# Side-chain swaps in a minibinder for the protease Prp

The target is the ribosomal processing cysteine protease Prp, from Eubacteriales.

Target sequence: MTKIRFTLKSGQPVSFLMEGHAGAGLSGNDIVCAALSSAAYMAANTITDVMGVRADAAVSDARFSLSLPDDTPREAIQVMEGLRLHFVQLEDQYPASIQLENTEV

Starting binder sequence: SSKKKKLIELFKKQFENLVKLAKNSGDPDMKKVVKLQVKFQFQIMKVLGFDMEEMEEFADAAQEMMKDFGDDDFDDIFDFFFSLAKKKS

This is the structural model for those sequences.
């Protein structure tokens, strides 16, 4: 089970926290974890390295988080929303492996 | 544009790795996961202002990598890509 929590401000995603890699233990579960990680890394690298946003990214044992600063450009928020919608679609396909939550602050 | 070329190569490598994992899993349902990733990669390219030729380079590579899944769903991905590129102006 991978748990993903997005924090929203005025309906716009400003951070995510991804935790856990435990799943069904099948080869299909390995690709689900890889798909989640690949998408999260692509979004983080795009926002930080390509768009130059000084976001707070952290990777550790089974945890990956990204937090956007208050002055984040609209385009970077669009990438984060794209990631959120991507995870919604993956959760719809793998509901036993992915738990997605959204919290408005 | 140099950053865009580097991003296209990174996207190709990441997509190729995911396709290899999906093929090694032996589960044909994993092609849906692969299709979702390429759609997200197109969305990122649109946000970054890639032009039609730049996006087509990635689309052609992705289409070739997906041929082994034996499905015509790559037409849907191609249509999605063109709809994103047409909204550029």
């Amino acid at each position: 089970m991978t748990k993903i929590r997005f924090t929203l401000k005025s309906g716009q995603p400003v951070s995510f926290l991804m935790e856990g890699h435990a799943g069904a233990g099948l080869s299909g579960n390995d690709i689900v974890c890889a798909a989640l990680s690949s998408a999260a890394y692509m979004a983080a690298n795009t926002i930080t390295d390509v768009m130059g946003v000084r976001a707070d990214a952290a990777v550790s044992d089974a945890r990956f988080s990204l937090s956007l600063p208050d002055d984040t450009p609209r385009e970077a928020i669009q990438v984060m929303e794209g990631l959120r919608l991507h995870f919604v679609q993956l959760e719809d396909q793998y509901p036993a492996s992915i738990q997605l939550e959204n919290t408005e602050v | 544009s140099s950053k865009k070329k580097k991003l296209i190569e990174l996207f190709k490598k990441q997509f190729e790795n995911l396709v290899k994992l999906a093929k090694n899993s032996g589960d044909p349902d994993m092609k849906k996961v692969v299709k979702l990733q390429v759609k997200f990669q197109f969305q990122i390219m649109k946000v970054l202002g890639f032009d039609m030729e730049e996006m087509e380079e990635f689309a052609d590579a992705a289409q070739e990598m997906m041929k082994d899944f034996g499905d015509d769903d790559f037409d849907d991905i191609f249509d999605f890509f063109f709809s994103l590129a047409k909204k550029k102006s």

Every structure and effect described here comes from computation, and none has been measured in an experiment.

## V38P, V47I and L48M

Carrying V38P, V47I and L48M, the binder is predicted to bind much like the starting design. All three sit in its second helix. I47 keeps valine's contacts with target E75 and V79 and adds Q78, while M48 holds target M51 but gives up T46 and V50. Binder position 38 has no lasting contact either way. The gains and losses may cancel, and the starting design remains the current lead.

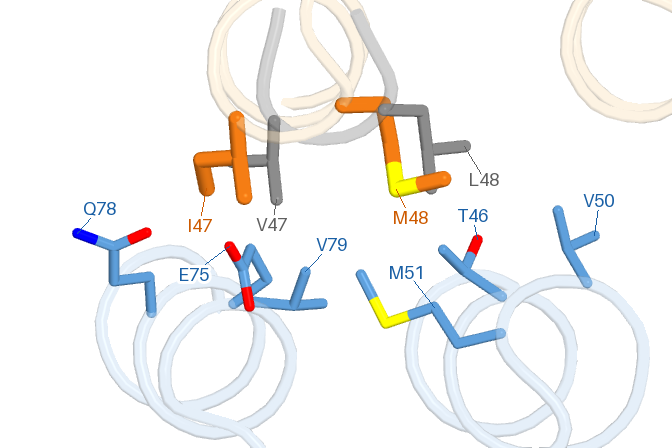
V47I and L48M beside target T46, V50, M51, E75, Q78 and V79, with old side chains in gray, new ones in orange and target residues in blue. Only one of the repeated predictions is pictured each time, with dashes for its possible hydrogen bonds; the description keeps to bonds found in a majority of the models.

## L21Y

Adding L21Y should make little difference to binding. In helix 1, leucine only grazes target I31 and A34. Tyrosine rests against target A34 and G28 and hydrogen-bonds to the G28 backbone. Elsewhere, binder L18 loses target A35 and binder M30 loses target Y94, which may offset the new bond. The swap is not kept.

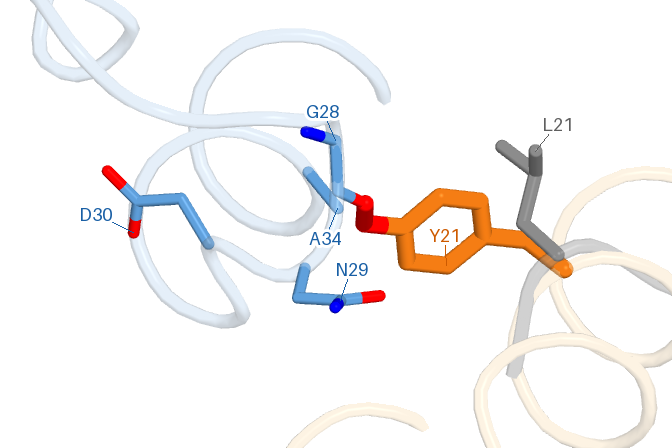
L21Y near target G28, N29, D30 and A34, with the old binder laid onto the new pose.

## F40L

With F40L in place, the target should be engaged about as well as by the current lead. This helix 2 phenylalanine lies against target A39, M42, G82, L83 and H86, and leucine reaches all but A39. An aromatic ring therefore seems optional when another hydrophobic side chain covers the patch. The current lead keeps F40.

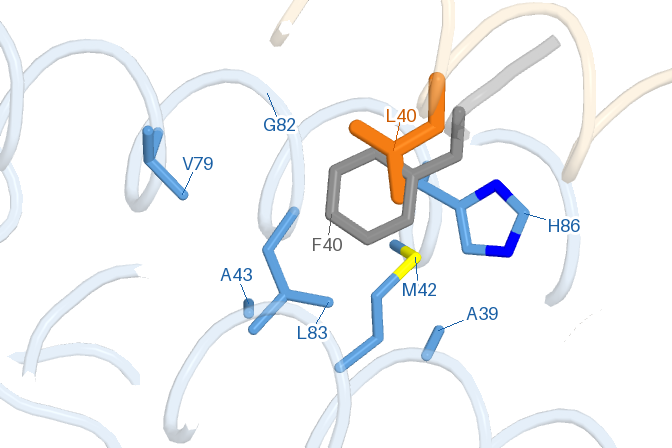
F40L among target A39, M42, G82, L83 and H86.

## L18M, F40M and I44L

The predicted binding outlook for L18M, F40M and I44L is strongly negative. In the current lead, L18 meets target I31 and A35, F40 covers the patch around target L83, and I44 meets target T46. Each replacement is still hydrophobic, yet the candidate cannot be placed reliably on the target. Side-chain shape may matter, but there are no new contacts to show which swap hurts.

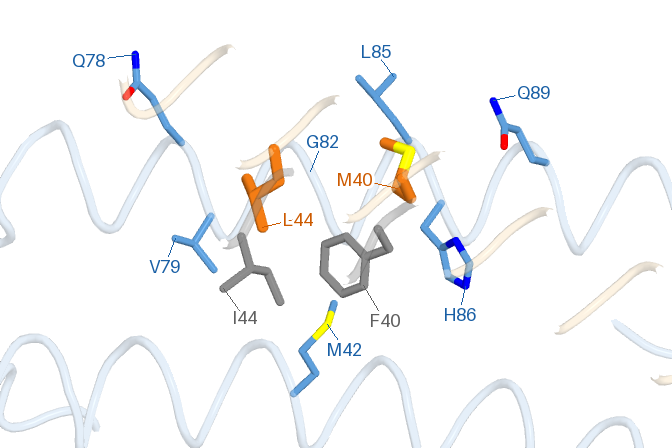
F40M and I44L with target M42, V79, G82 and H86.

## F40I, Q41M and L48K

The binder bearing F40I, Q41M and L48K is expected to engage the target far less tightly than the current lead does. No dependable binding arrangement emerges. Binder F40 and Q41 originally share target M42, while binder L48 sits against target T46, V50 and M51. A charged lysine plausibly suits that largely nonpolar patch poorly, though its effect is not isolated.

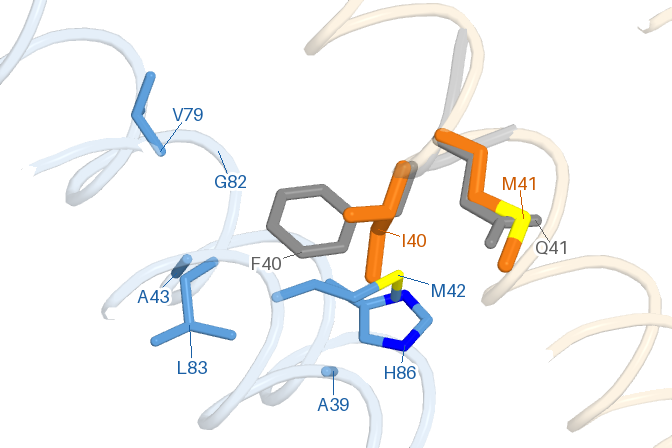
F40I and Q41M near target A39, M42, L83 and H86, with the candidate laid onto the earlier design's pose.

## L18R

Applied to the current lead, L18R strongly disfavors predicted binding. Leucine in helix 1 nestles against target I31 and A35. Arginine instead lies on target A34 and hydrogen-bonds to its backbone and to target S38. Those bonds apparently cannot repay the lost hydrophobic packing and the cost of drawing a charge out of water, so L18 stays.

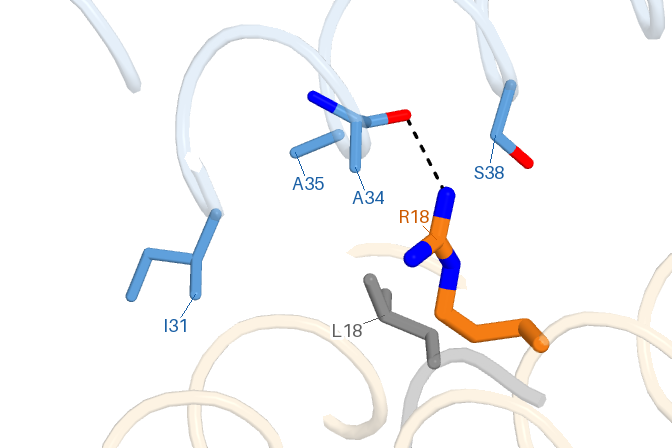
L18R beside target I31, A34, A35 and S38.

## D29K

Carrying D29K, the binder is predicted to bind better than the current lead. In the loop between helices 1 and 2, aspartate only brushes target Q93 and Y94. Lysine hydrogen-bonds to the Q93 backbone and lies against Y94, which binder M30 releases. It probably suits the spot because its long carbon chain can cover a ring while its amine donates a bond that aspartate cannot. This candidate becomes the current lead.

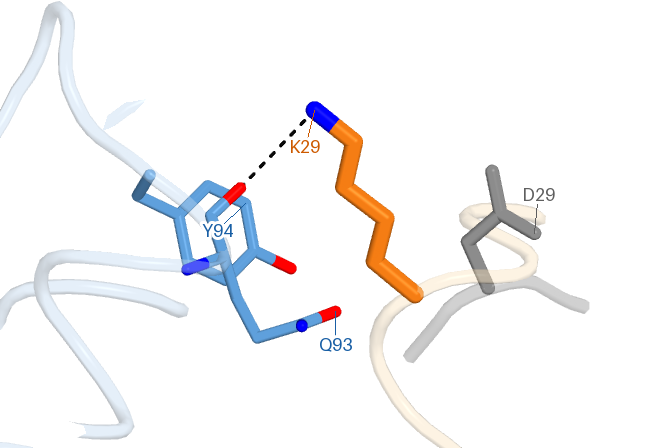
D29K beside target Q93 and Y94.

## K32R, L36F and F40H

Adding K32R, L36F and F40H should make binding much weaker. Along helix 2, R32 still meets target Q93, and F36 adds Q93 to its contact with target Q89. H40 loses target A39 but hydrogen-bonds to the backbones of target G82 and L83. Farther along, binder I44 and L48 both slip off target T46. A polar ring may be a poor trade at position 40, although any of the swaps could contribute.

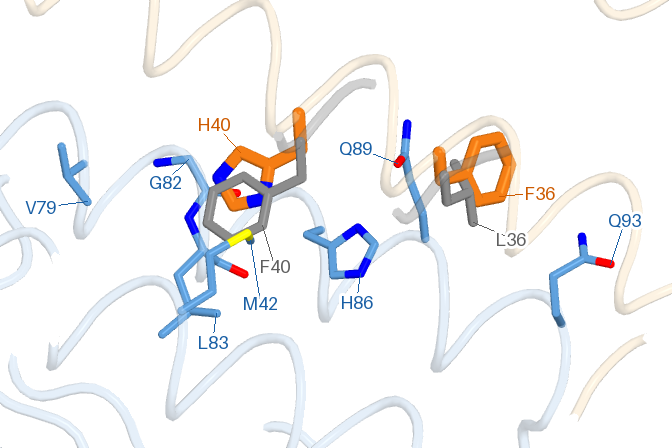
F40H and L36F with target M42, G82, L83, H86, Q89 and Q93.

## L7A, L21E and L48F

With L7A, L21E and L48F in place, modelled engagement is far worse than for the current lead. Shortening L7 nearly removes its contact with target V50. E21 brings a charge against nonpolar target A34, which leucine only skimmed. F48 keeps leucine's target partners, T46, V50 and M51. Suspicion therefore falls on the helix 1 swaps, without separating them.

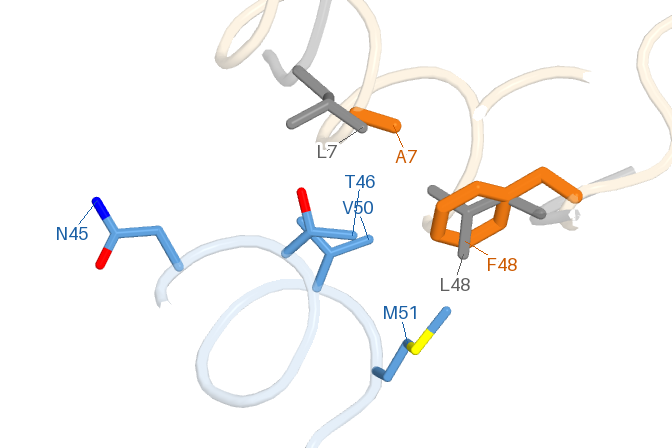
L48F and L7A around target N45, T46, V50 and M51.

## K29Y, Q37W and Q41Y

For K29Y, Q37W and Q41Y, the computed binding outlook is very poor. The candidate replaces K29, which bonds to the target Q93 backbone, Q37, which bonds to target S38, and Q41, which rests on target M42. The bulky aromatics may crowd the interface, but the modelled complex is too uncertain to confirm that.

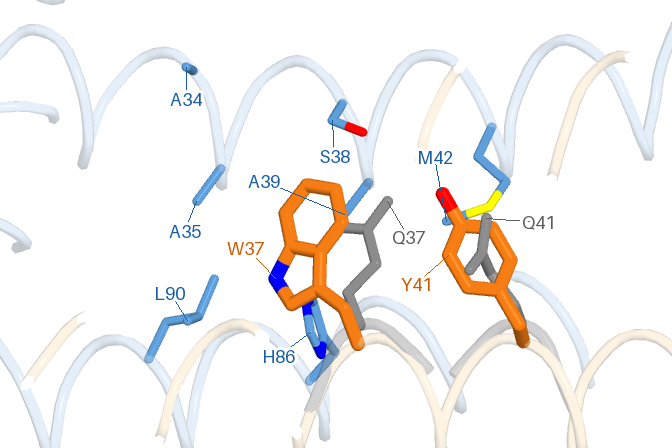
Q37W and Q41Y near target S38, A39, M42 and H86, with the candidate laid onto the earlier design's pose.

## D27S, K29Y and L36R

The binder bearing D27S, K29Y and L36R is predicted to hold the target much less tightly than the current lead does. Before the swaps, loop residues D27 and K29 hydrogen-bond to target Y94 and Q93 respectively, and L36 leans on target Q89. Afterward there is no trustworthy placement to inspect. Disturbing the loop's bonds is one possible cause.

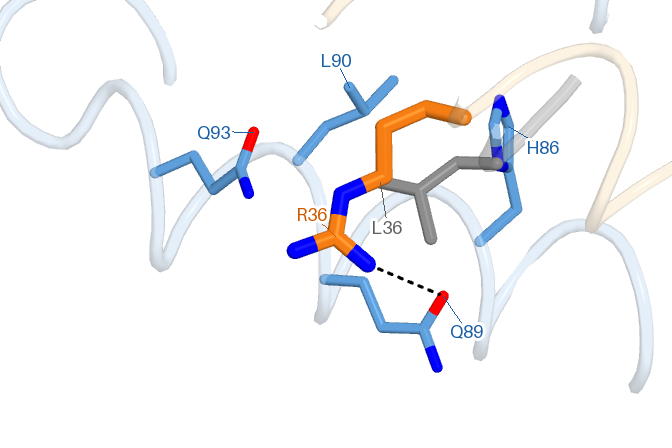
L36R with target H86, Q89, L90 and Q93.

## F11W, S25T and I44F

Applied to the current lead, F11W, S25T and I44F are expected to weaken binding sharply. Each enlarges a side chain already touching the target: F11 at target M42, S25 at target I31 and I44 at target T46. There may be too little room for the added bulk, though without a reliable structure this remains a guess.

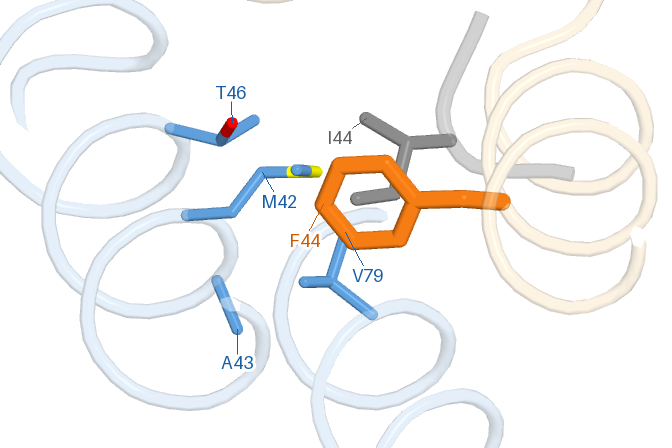
I44F among target M42, A43, T46 and V79.

## L21V, L48F and A59L

Carrying L21V, L48F and A59L, the binder should bind better than the current lead. V21 settles against target I31 and A34, where leucine made only glancing contact. F48 retains target T46, V50 and M51, and position 59 in helix 3 still has no stable target contact.

Helix 1 also gains ground: binder K6 meets target V50, and binder L7 and L10 meet target T46 as binder I44 leaves it. No swap earns sole credit, but the result suggests L48F was not the main problem when combined with L7A and L21E. All three swaps carry forward.

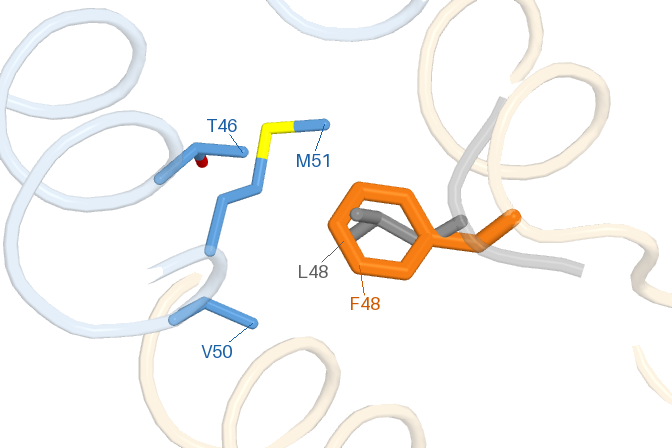
L48F against target T46, V50 and M51.

## Q37H, K46L and F48L

Adding Q37H, K46L and F48L should make binding weaker. H37 trades glutamine's hydrogen bond to target S38 for packing against target S38 and M42. Binder position 46 makes no consistent contact before or after. The restored L48 loses target V50, as does binder K6, and binder L10 leaves target T46. Loosening at this end of the interface may explain the decline, and the current lead stands.

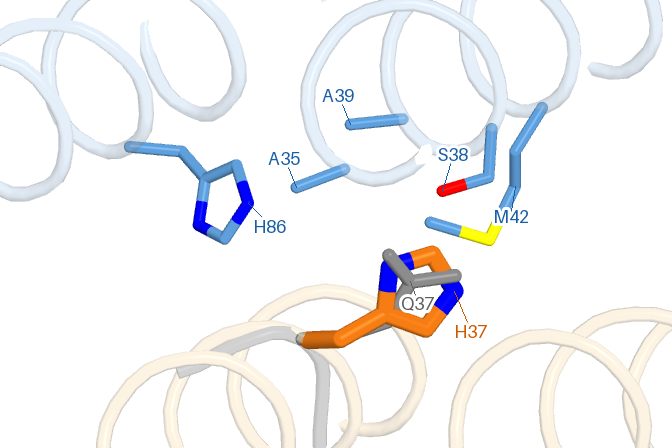
Q37H beside target A35, S38, A39, M42 and H86.

## K3M

With K3M in place, predicted engagement is about level with the current lead. Near the start of helix 1, lysine hardly reaches target V50 and M51, whereas methionine sits against V50. However, binder F48 exchanges target V50 for V79. Coverage of V50 seems simply to change hands, and the swap is set aside.

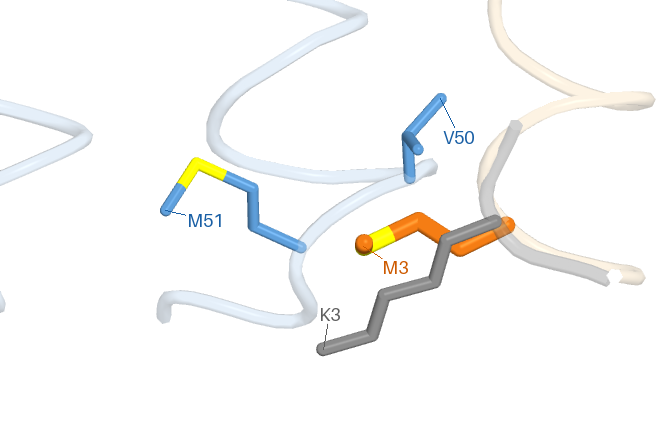
K3M near target V50 and M51.

## K3M, F40L and V47I

The predicted binding outlook for K3M, F40L and V47I is roughly neutral. This time M3 only grazes target V50, which binder F48 again releases. L40 gives up target A39 and A43, while I47 adds target V79. Swaps drawn from neutral candidates yield no clear gain together, so the current lead is unchanged.

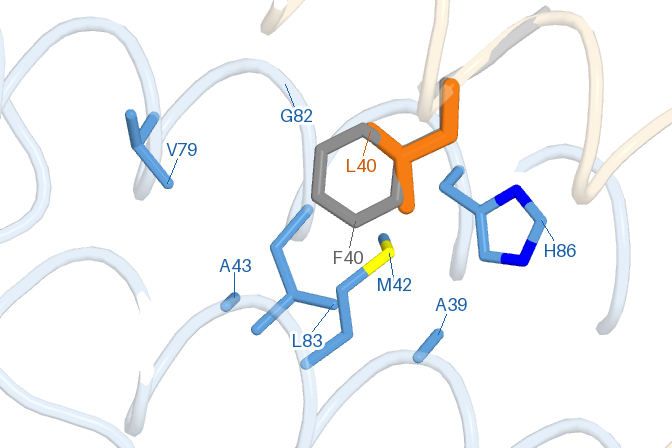
F40L with target A39, M42, A43, G82, L83 and H86.

## K6Y, L36A and I44T

The binder bearing K6Y, L36A and I44T is expected to grip the target far less tightly than the current lead does. Y6 stays on target V50 but loses lysine's hydrogen bond to the target D49 backbone. L36 rests on target Q89 and bonds through its own backbone to target H86, whereas A36 scarcely reaches either. T44 keeps target V79 and adds T46, though binder L10 loses that same threonine. Several losses plausibly add up.

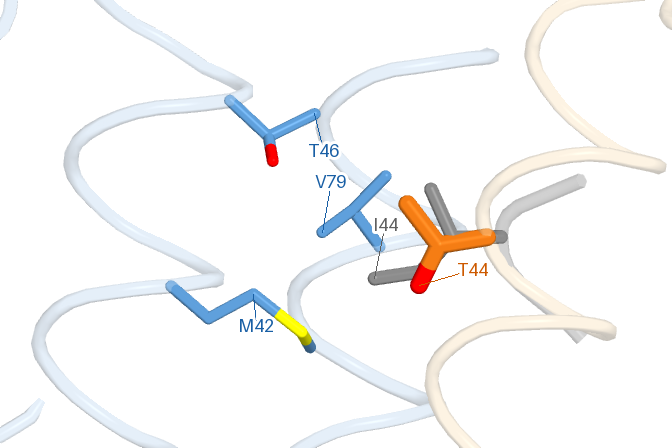
I44T among target M42, T46 and V79.

## Q14N, Q37H and F81M

Applied to the current lead, Q14N, Q37H and F81M are predicted to favor binding. The shorter N14 in helix 1 keeps target M42 and adds a hydrogen bond to the target S38 backbone. H37 gives up glutamine's bond to S38 but fits against target S38, A39 and M42. Position 81 in helix 4 has no persistent target contact in either form.

Q37H also appeared in a candidate predicted to be weaker, so its company seems to matter: here N14 supplies a bond to target S38, and binder F48 is retained. The individual contributions are unresolved, and all three swaps are kept.

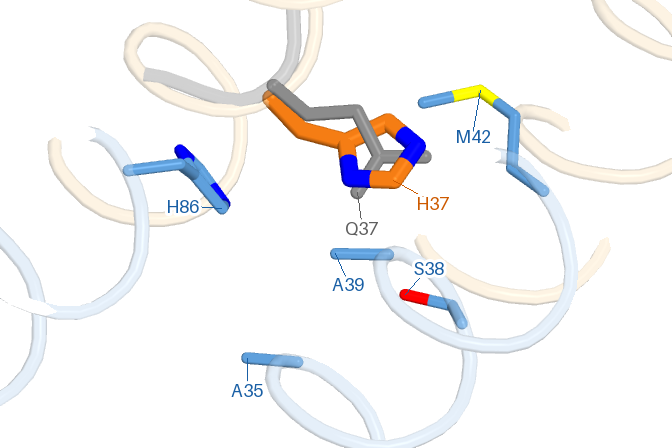
Q37H with target A35, S38, A39, M42 and H86.

## What Prp wants from a binder

This last candidate is the best overall, with far better predicted binding than the start. It carries Q14N, L21V, D29K, Q37H, L48F, A59L and F81M.

Final binder sequence: SSKKKKLIELFKKNFENLVKVAKNSGDPKMKKVVKLHVKFQFQIMKVFGFDMEEMEEFLDAAQEMMKDFGDDDFDDIFDFMFSLAKKKS

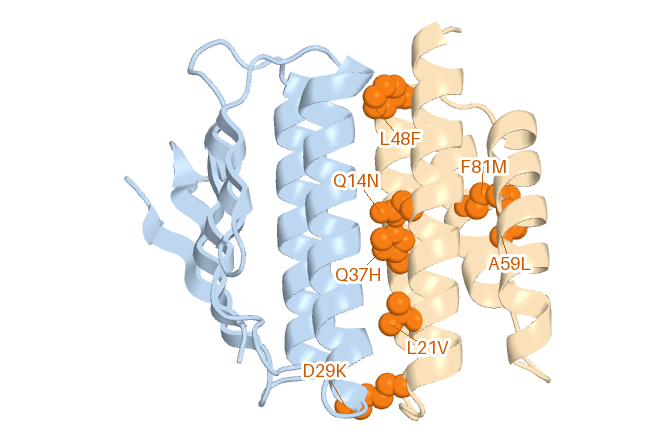
The whole final complex, with the target in pale blue, the binder in pale orange and side chains that differ from the start as orange spheres.

The predictions favor a mostly hydrophobic face built from binder helices 1 and 2. Target M42 is its center, surrounded by binder F11, N14, H37, F40 and Q41. Position 40 also covers target G82, L83 and H86, and accepts phenylalanine or leucine. On one side, binder L7, L10 and F48 supply sizable nonpolar groups for the patch of target T46, V50 and M51, with binder I44 nearby on target V79. On the other, binder L18, V21 and V33 cover the patch of target I31 and A34, and binder L36 meets target Q89.

Polar groups are favored where they add hydrogen bonds while still packing: binder K6, N14 and K29 reach the backbones of target D49, S38 and Q93 respectively, and binder D27 bonds to target Y94. Lysine at 29 has the clearest support, because it was tested alone.

The predictions argue most directly against arginine at binder position 18. Less certainly, since the swaps came in groups, they discourage charges at 21, 36 or 48, histidine at 40, alanine at 7 or 36, and enlarging several interface residues at once. They favor keeping hydrophobic coverage intact over trading it for a new hydrogen bond.